How can an antibody grip a surface where charged side chains, aromatic rings and the polar backbone of loops lie side by side? A site on a type II toxin-antitoxin system RelE/ParE family toxin from Frankiaceae poses this problem, since covering its greasy parts can also take water away from its polar ones. The structures and outcomes here all come from computation, and none has been measured in an experiment.

The target sequence: MPTYAATVRFYADYRRLRPEQRAAFDRARKLFFQGLTEGRFHPSLRVKSFKSKPGMWELTWAPDGRALWSYGPPQPGHGSDPHVIWARVGSHDIFRD

The starting antibody Fv: VH: QVQLVQSGAEVKKPGASVKVSCKASGYSEEYDNIHWVRQAPGQGLEWMGRIFLLIGETKYAPRLQDRVTMTRDTSTSTVYMELSSLRSEDTAVYYCARSSMDERIDDFVWGQGTTVTVSS VL: DVVMTQSPLSLPVTLGQPASISCKSSQSLLDSFGVNWLNWFQQRPGQSPRRLIYKASNRDSGVPDRFSGSGSGTDFTLKISRVEAEDVGVYYCMQDFGALRTFGQGTRLEIK

Structure prediction before any mutation:
């Protein structure tokens, strides 16, 4: 099973989402993790590598909703299972650094 | 353009192991999945498994999971498929093929195939 | 395991005539977003396979428009509107619903 962690900034971003936005992200997150185990992401997530920050990826959870994530180091006891680090979640504004 | 180049033909005895390589040349992306598919003489295609090049994560077909191992060398963009405890029914052409985890990359590219013959 | 069943297994066709190949899966390949996880491959004599169709109906780049895919759920069809000599070969469907992949047994297309 894939594992995950999140940055302090991600938790702050997530708390700023409205309840319906959190539900939409949570549905996309489940689909995202399913894609990690299936060896391909669902096209609705529009998963792409984020060219301006090597190692960073984006996904889409709503028309104006984006999340930034990366692969982290493999976790003890989980073999080569993917480990995901959530960096940001919100609107397109999260691309402004 | 991505091209997949596989290692040469192998002749093995029953009980031995074989290790076939698959090297991506041209544009190579570390977010590729490399699949292995085999085809026995006169038979159809059989998916064996895949490896995600970036992190080495693998998924194997249940029929083969106790005999197949896939590994990668990220420094050379090369994937290896090893099949152990060979039997005559493992005689086949072994193909590698590439798909991507990046949604913008939509192609599915095949290697030229590697013939493995298992005979006493 | 998802079993993929093709028919016919052998398909002789007159040049310029249409051809149709059926692929049936033992379970639905349609996800809750409306995507069908079904692919079609062509293998010409002595060559590696090549993907023709993905997600049931999307033609790969460089695949002639005489090839089309259709169907949903458990029943899928590959059609060739006018068979050409270069279309001789074996055609495979493959499901990629979930973490595993399985091929159909193949349909051999020949010019009669």
């Amino acid at each position: 099973m894939p594992t995950y962690a999140a940055t302090v900034r991600f938790y702050a971003d997530y708390r700023r989402l409205r309840p319906e936005q959190r539900a939409a992200f949570d549905r996309a997150r489940k689909l995202f993790f399913q894609g990690l185990t299936e060896g391909r992401f669902h096209p609705s997530l529009r998963v792409k590598s984020f060219k301006s920050k090597p190692g960073m990826w984006e996904l889409t959870w709503a028309p104006d909703g984006r999340a930034l994530w990366s692969y982290g180091p493999p976790q003890p006891g989980h073999g080569s299972d993917p480990h995901v680090i959530w960096a940001r979640v919100g609107s397109h504004d999260i691309f402004r650094d | 353009q991505v091209q997949l180049v596989q290692s040469g033909a192998e002749v093995k005895k029953p009980g031995a192991s074989v290790k076939v390589s698959c090297k991506a040349s041209g544009y190579s992306e570390e977010y590729d999945n490399i699949h292995w598919v085999r085809q026995a003489p006169g038979q159809g295609l059989e998916w064996m498994g895949r490896i995600f090049l970036l992190i080495g994560e693998t998924k194997y077909a249940p029929r083969l999971q106790d005999r197949v191992t896939m590994t990668r060398d990220t420094s050379t963009s090369t994937v290896y498929m090893e099949l152990s405890s060979l039997r005559s029914e493992d005689t086949a052409v072994y193909y590698c093929a590439r798909s991507s985890m990046d949604e913008r990359i939509d192609d599915f590219v095949w290697g030229q195939g590697t013939t493995v013959t298992v005979s006493s | 395991d998802v079993v993929m069943t093709q028919s016919p297994l052998s398909l002789p066709v007159t040049l310029g005539q249409p051809a149709s190949i059926s692929c049936k899966s033992s379970q639905s390949l349609l996800d809750s977003f409306g995507v069908n996880w079904l692919n079609w491959f062509q293998q010409r004599p002595g060559q590696s396979p090549r993907r023709l169709i993905y997600k049931a109906s999307n033609r790969d780049s460089g695949v002639p428009d005489r090839f089309s895919g259709s169907g949903s759920g458990t029943d899928f069809t590959l059609k060739i509107s006018r068979v050409e000599a270069e279309d001789v070969g074996v055609y495979y469907c493959m499901q990629d619903f979930g973490a595993l992949r399985t091929f159909g047994q193949g349909t051999r297309l020949e010019i009669k």

Binder residues carry the prefix VH or VL, and numbered residues without one belong to the target. Numbering runs sequentially along each chain. Each mutant is compared with the baseline, the best design up to that point.

What does VL Ala99Val do in CDR-L3, where alanine only grazes the target's Thr37 and Glu38? Predicted binding is essentially unchanged, and alanine stays. Valine does rest against both residues, so extra contact here seems to be worth little in itself.

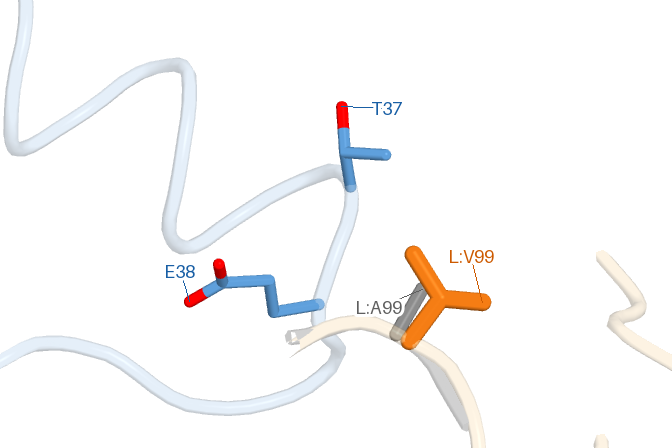
VL Ala99Val, with the old side chain in gray, the new one in orange and the target's Thr37 and Glu38 in blue. Throughout, dashed lines are the polar contacts of just the one model drawn; some don't hold up in repeat predictions, and the text doesn't count them.

How does VH Gly56Ile fare in CDR-H2, where glycine just reaches Ser80? The mutant ranks worse. Isoleucine makes the same marginal contact, so the contacts do not explain the result. The loop may need glycine's backbone freedom.

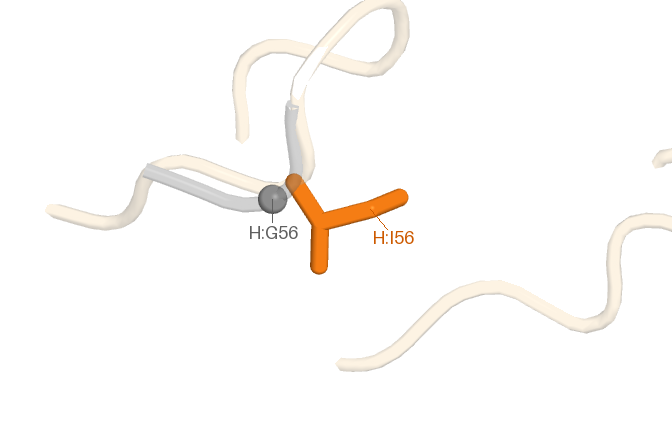
VH Gly56Ile, with no target residue near enough to be drawn.

What follows from VH Glu103Gln in CDR-H3? The glutamate lies against Pro43, Arg46 and Val47, and its main chain hydrogen-bonds to that of Val47. The mutant is predicted to bind far more tightly and becomes the baseline. Glutamine keeps the main-chain bond, packs against Phe41, Arg46 and Val47, and adds hydrogen bonds to the backbone of Phe41, His42, Arg46 and Val47. VL Trp37 also gains contact with His42. The likely reason is that an amide can donate hydrogen bonds to backbone carbonyls, which a charged carboxylate cannot, and costs less to bury.

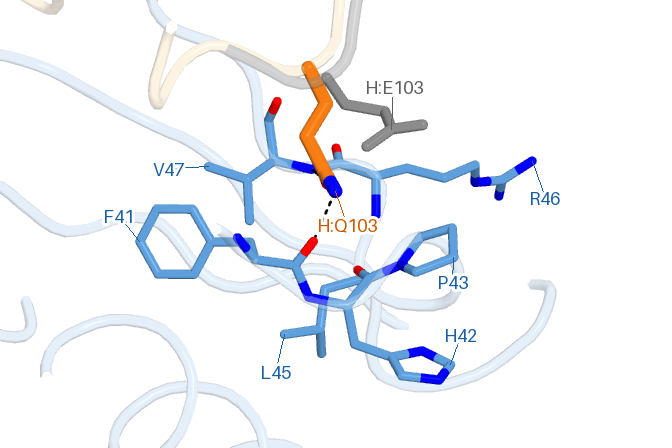
VH Glu103Gln among the target's Phe41, His42, Pro43, Arg46 and Val47.

What about VH Met101Leu, at a CDR-H3 methionine that lies across Leu36, Gly39 and Phe41? Predicted binding is greatly reduced. Leucine keeps Phe41 and meets Trp57, but leaves Leu36 and Gly39. A branched side chain probably cannot follow the path of the longer, more flexible methionine.

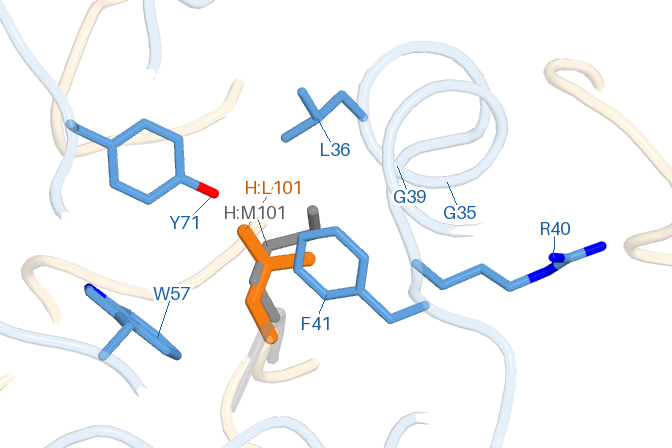
VH Met101Leu with the target's Leu36, Gly39, Phe41 and Trp57.

What happens with VH Leu54Val in CDR-H2, where leucine leans on Tyr71? The mutant is less likely to bind, by the model. Valine hardly reaches the ring and is probably too short. VH Ile55 now touches Tyr71 and VH Tyr31 hydrogen-bonds to Ser49, apparently without making up the loss.

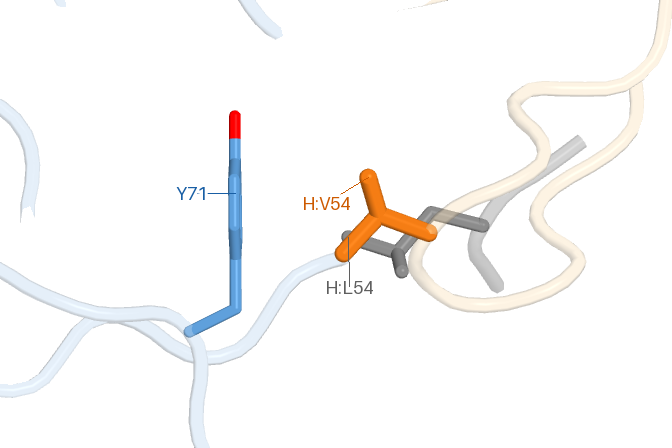
VH Leu54Val beside the target's Tyr71.

How does VH Asn33Glu + VL Asp31Gly compare? The CDR-H1 asparagine hydrogen-bonds to the backbone of Gly39, and the CDR-L1 aspartate to His42. The mutant ranks far worse. The model cannot place it reliably on the target, so its contacts are unknown. Losing these polar anchors is a plausible cause, but neither edit can be singled out.

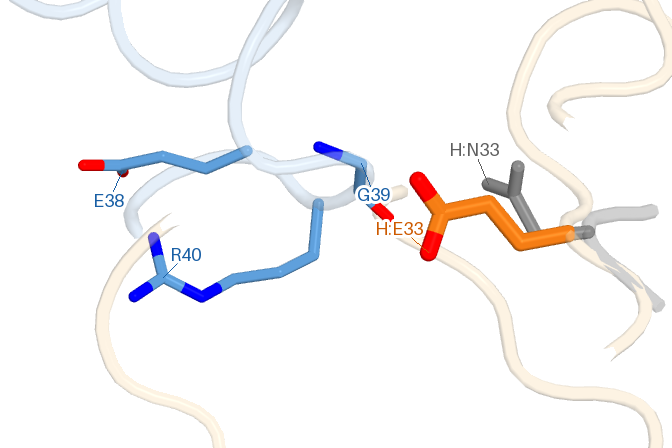
VH Asn33Glu, laid onto the baseline's pose, with the target's Glu38, Gly39 and Arg40.

What is the effect of VH Tyr31Leu in CDR-H1, where tyrosine sits against Ser49 and Trp57? The mutant is predicted to bind much more weakly. Leucine touches Trp57 and Tyr71, and VL Val35 gains contact with His42. However, VH Asp102 loses its hydrogen bond to Ser49, and VH Arg104 its bond to that residue's backbone. The tyrosine may therefore help seat CDR-H3.

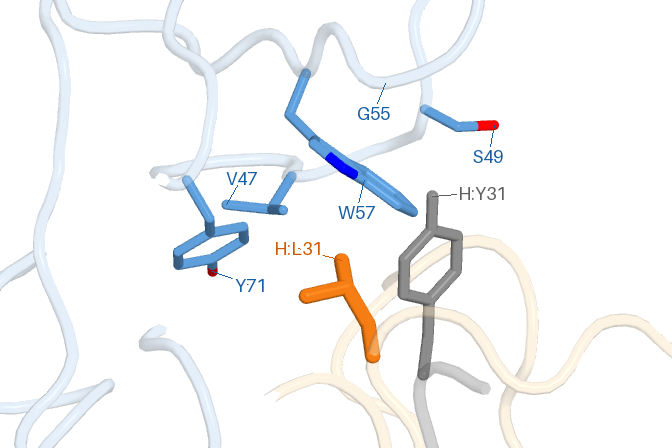
VH Tyr31Leu with the target's Ser49, Trp57 and Tyr71.

And VH Tyr31Trp, at the same contact with Ser49 and Trp57? This mutant ranks worse. Tryptophan keeps both partners, so the contacts offer no clear cause. Since leucine costs more, an aromatic ring seems useful here, with tyrosine's size or hydroxyl perhaps the closer match.

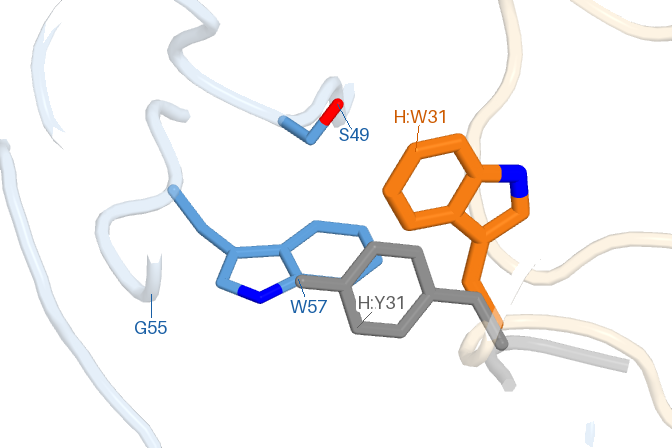
VH Tyr31Trp with the target's Ser49, Gly55 and Trp57.

What does VH Arg50Tyr do in CDR-H2, where arginine hydrogen-bonds to the backbone of Thr37? Predicted binding is reduced. Tyrosine instead touches Gly39 and bonds to its backbone, while VH Lys59 takes over the bond to Thr37. VH Glu57 also ends up near the like-charged Asp81. That repulsion, or the loss of arginine's positive charge, may outweigh the new contacts.

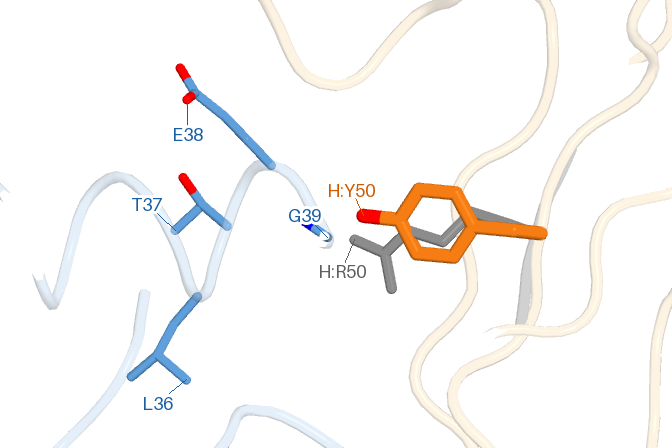
VH Arg50Tyr with the target's Leu36, Thr37, Glu38 and Gly39.

How does VL Val35Ile fare in CDR-L1, where valine brushes His42 and Pro43? By the model, the mutant is less likely to bind. Isoleucine settles on Pro43 and VH Ile55 reaches Tyr71, but VL Trp37 loses His42 and VL Lys55 loses Pro43. The added bulk probably displaces its neighbors.

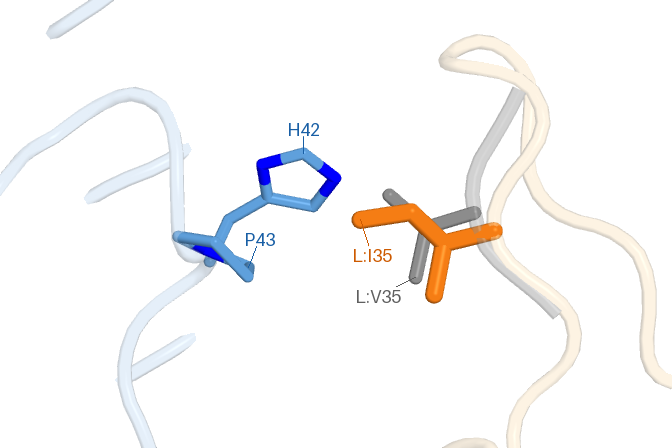
VL Val35Ile beside the target's His42 and Pro43.

What comes of VH Arg104Lys + VL Ala99Thr? The CDR-H3 arginine lies along Lys48 and hydrogen-bonds to the backbone and side chain of Ser49, while the alanine skims Thr37 and Glu38. Predicted binding is improved, and both edits join the baseline. Lysine keeps Lys48 and the backbone bond but lacks the side-chain bond in this structure, and VH Tyr31 slips off Ser49. Threonine packs against Thr37 and Glu38. Valine does that too without benefit, so the gain may come from threonine's polarity, lysine's fit or both.

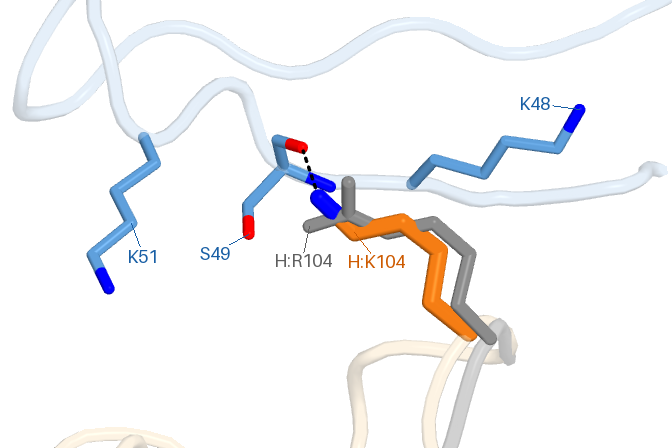
VH Arg104Lys with the target's Lys48, Ser49 and Lys51.

What happens with VH Gln103Met, where glutamine bonds to the backbone of Phe41, His42, Arg46 and Val47? The mutant ranks far worse. Methionine lies against Pro43, Arg46 and Val47 and keeps the main-chain bond to Val47, but the side-chain hydrogen bonds vanish. Similar length is apparently no substitute for the amide.

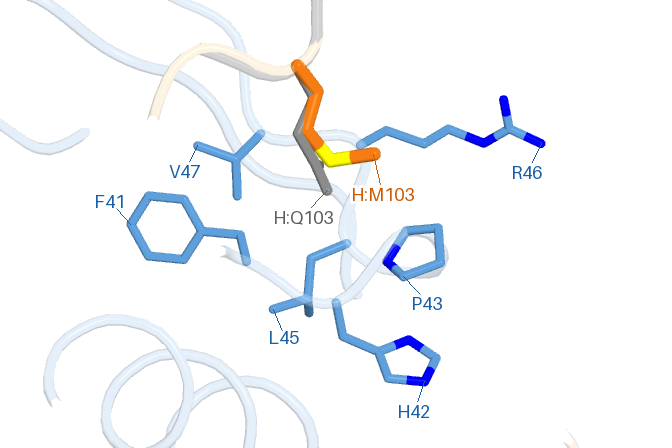
VH Gln103Met among the target's Phe41, His42, Pro43, Arg46 and Val47.

What about VH Asn33Ser + VL Asp31Leu, at the residues that bond to the Gly39 backbone and to His42, respectively? The mutant is far less likely to bind, by the model, and yields no trustworthy arrangement of the complex. Serine may be too short for its bond, and a leucine side chain cannot form one, though the share of each edit is unknown.

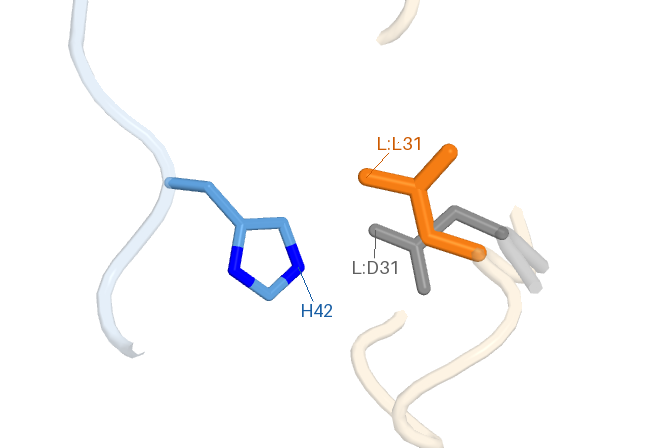
VL Asp31Leu, laid onto the baseline's pose, with the target's His42.

What is the effect of VL Gly98Asp in CDR-L3, where glycine lightly meets Glu38 and Arg40? The mutant is predicted to bind more weakly. Aspartate finds no lasting partner. VL Val35 gains Pro43, but VH Met101 loses Arg40 and VL Thr99 loses Glu38. Repulsion from Glu38 or a change in loop shape could be responsible.

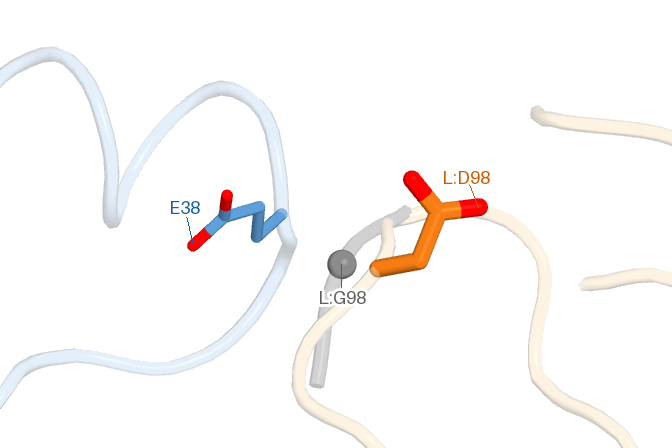
VL Gly98Asp near the target's Glu38.

How does VH Gln103Val compare, at the glutamine that packs against Phe41 and Val47 and bonds to the surrounding backbone? Predicted binding is sharply reduced. Valine touches Arg46, Val47 and Lys48, but of the hydrogen bonds only the main-chain one to Val47 survives. VH Met101 also loses Leu36. As with methionine, the missing amide is the likely cause.

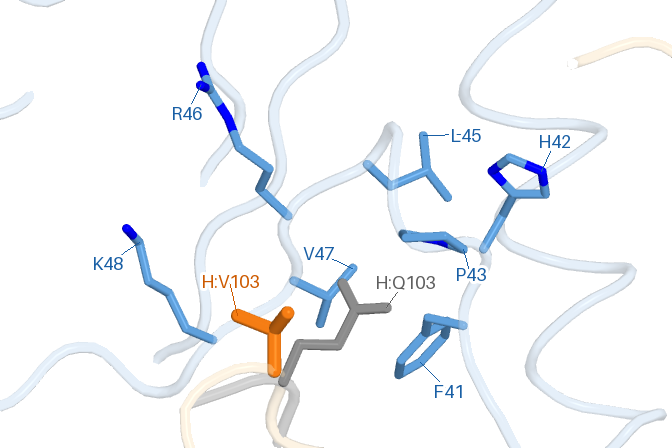
VH Gln103Val with the target's Phe41, His42, Arg46, Val47 and Lys48.

What does VH Ile55Tyr do in CDR-H2, where isoleucine rests on Pro82? The mutant ranks better and becomes the baseline. Tyrosine packs against Tyr71, Pro74 and Pro82 and hydrogen-bonds to the backbone of Gly72 and His83, while its own backbone bonds to Ser80. VH Phe52 gains Pro82 as well. The ring probably suits this proline-lined patch while carrying a hydroxyl to backbone groups that isoleucine cannot satisfy.

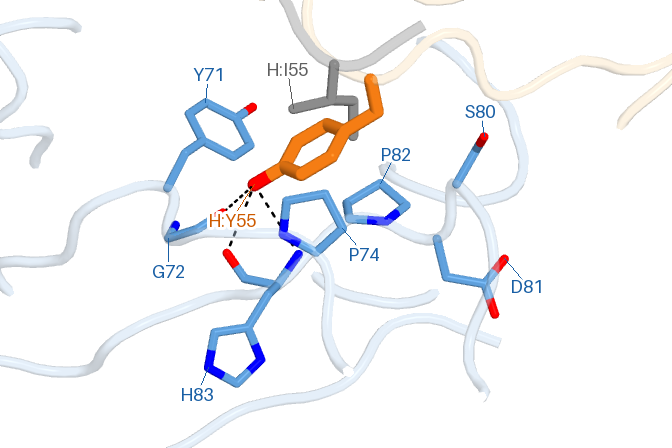
VH Ile55Tyr with the target's Tyr71, Gly72, Pro74, Ser80, Pro82 and His83.

What follows from VH Tyr55Ile + VH Gln103Leu? The tyrosine engages the patch around Tyr71 and Pro82, and the glutamine the backbone of Phe41, His42, Arg46 and Val47. The mutant is predicted to bind far more weakly. Isoleucine touches Pro74 and Pro82 without hydrogen bonds, while leucine touches Arg46 and Val47 and keeps only the main-chain bond. VH Phe52 loses Pro82, and VH Glu57 loses Ser80. Both edits probably contribute, given the single edits at these positions.

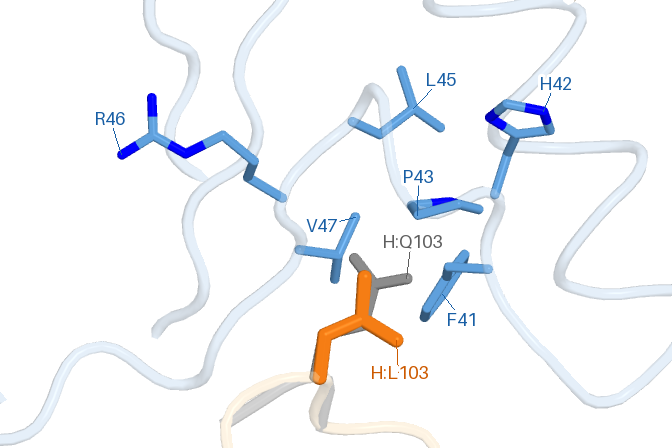
VH Gln103Leu among the target's Phe41, His42, Arg46 and Val47.

The best design of the series carries VH Ile55Tyr + VH Glu103Gln + VH Arg104Lys + VL Ala99Thr. It ranks far better than the start, and its interface is predicted with confidence.

Its sequence: VH: QVQLVQSGAEVKKPGASVKVSCKASGYSEEYDNIHWVRQAPGQGLEWMGRIFLLYGETKYAPRLQDRVTMTRDTSTSTVYMELSSLRSEDTAVYYCARSSMDQKIDDFVWGQGTTVTVSS VL: DVVMTQSPLSLPVTLGQPASISCKSSQSLLDSFGVNWLNWFQQRPGQSPRRLIYKASNRDSGVPDRFSGSGSGTDFTLKISRVEAEDVGVYYCMQDFGTLRTFGQGTRLEIK

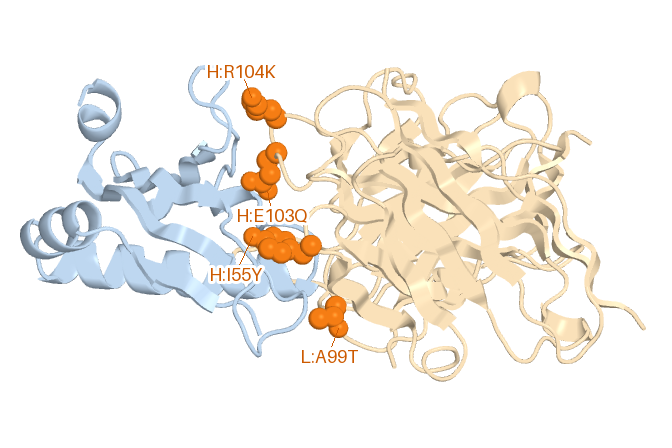
The whole final complex, with the target in pale blue, the binder in pale orange and the side chains that differ from the start as orange spheres.

What, then, does this target want from a binder? Above all, the predictions favor side chains that hydrogen-bond to its backbone. Glutamine at VH 103 serves the stretch from Phe41 to Val47 far better than glutamate, methionine or valine. Tyrosine at VH 55 combines backbone bonds with ring packing around Tyr71 and Pro82.

Around these, the predictions favor flexible methionine at VH 101, tyrosine at VH 31 against Trp57, leucine's reach at VH 54 and arginine at VH 50. VH Asn33 and VL Asp31 are supported as polar anchors, though only as a pair, and VH Lys104 and VL Thr99 are likewise favored together.

The predictions argue against trading these hydrogen bonds for hydrophobic packing alone, adding bulk at VL 35, or replacing the glycines at VH 56 and VL 98 with the branched and acidic residues tried there. New contacts appear most useful when they satisfy the target's polar groups and leave the neighboring anchors in place.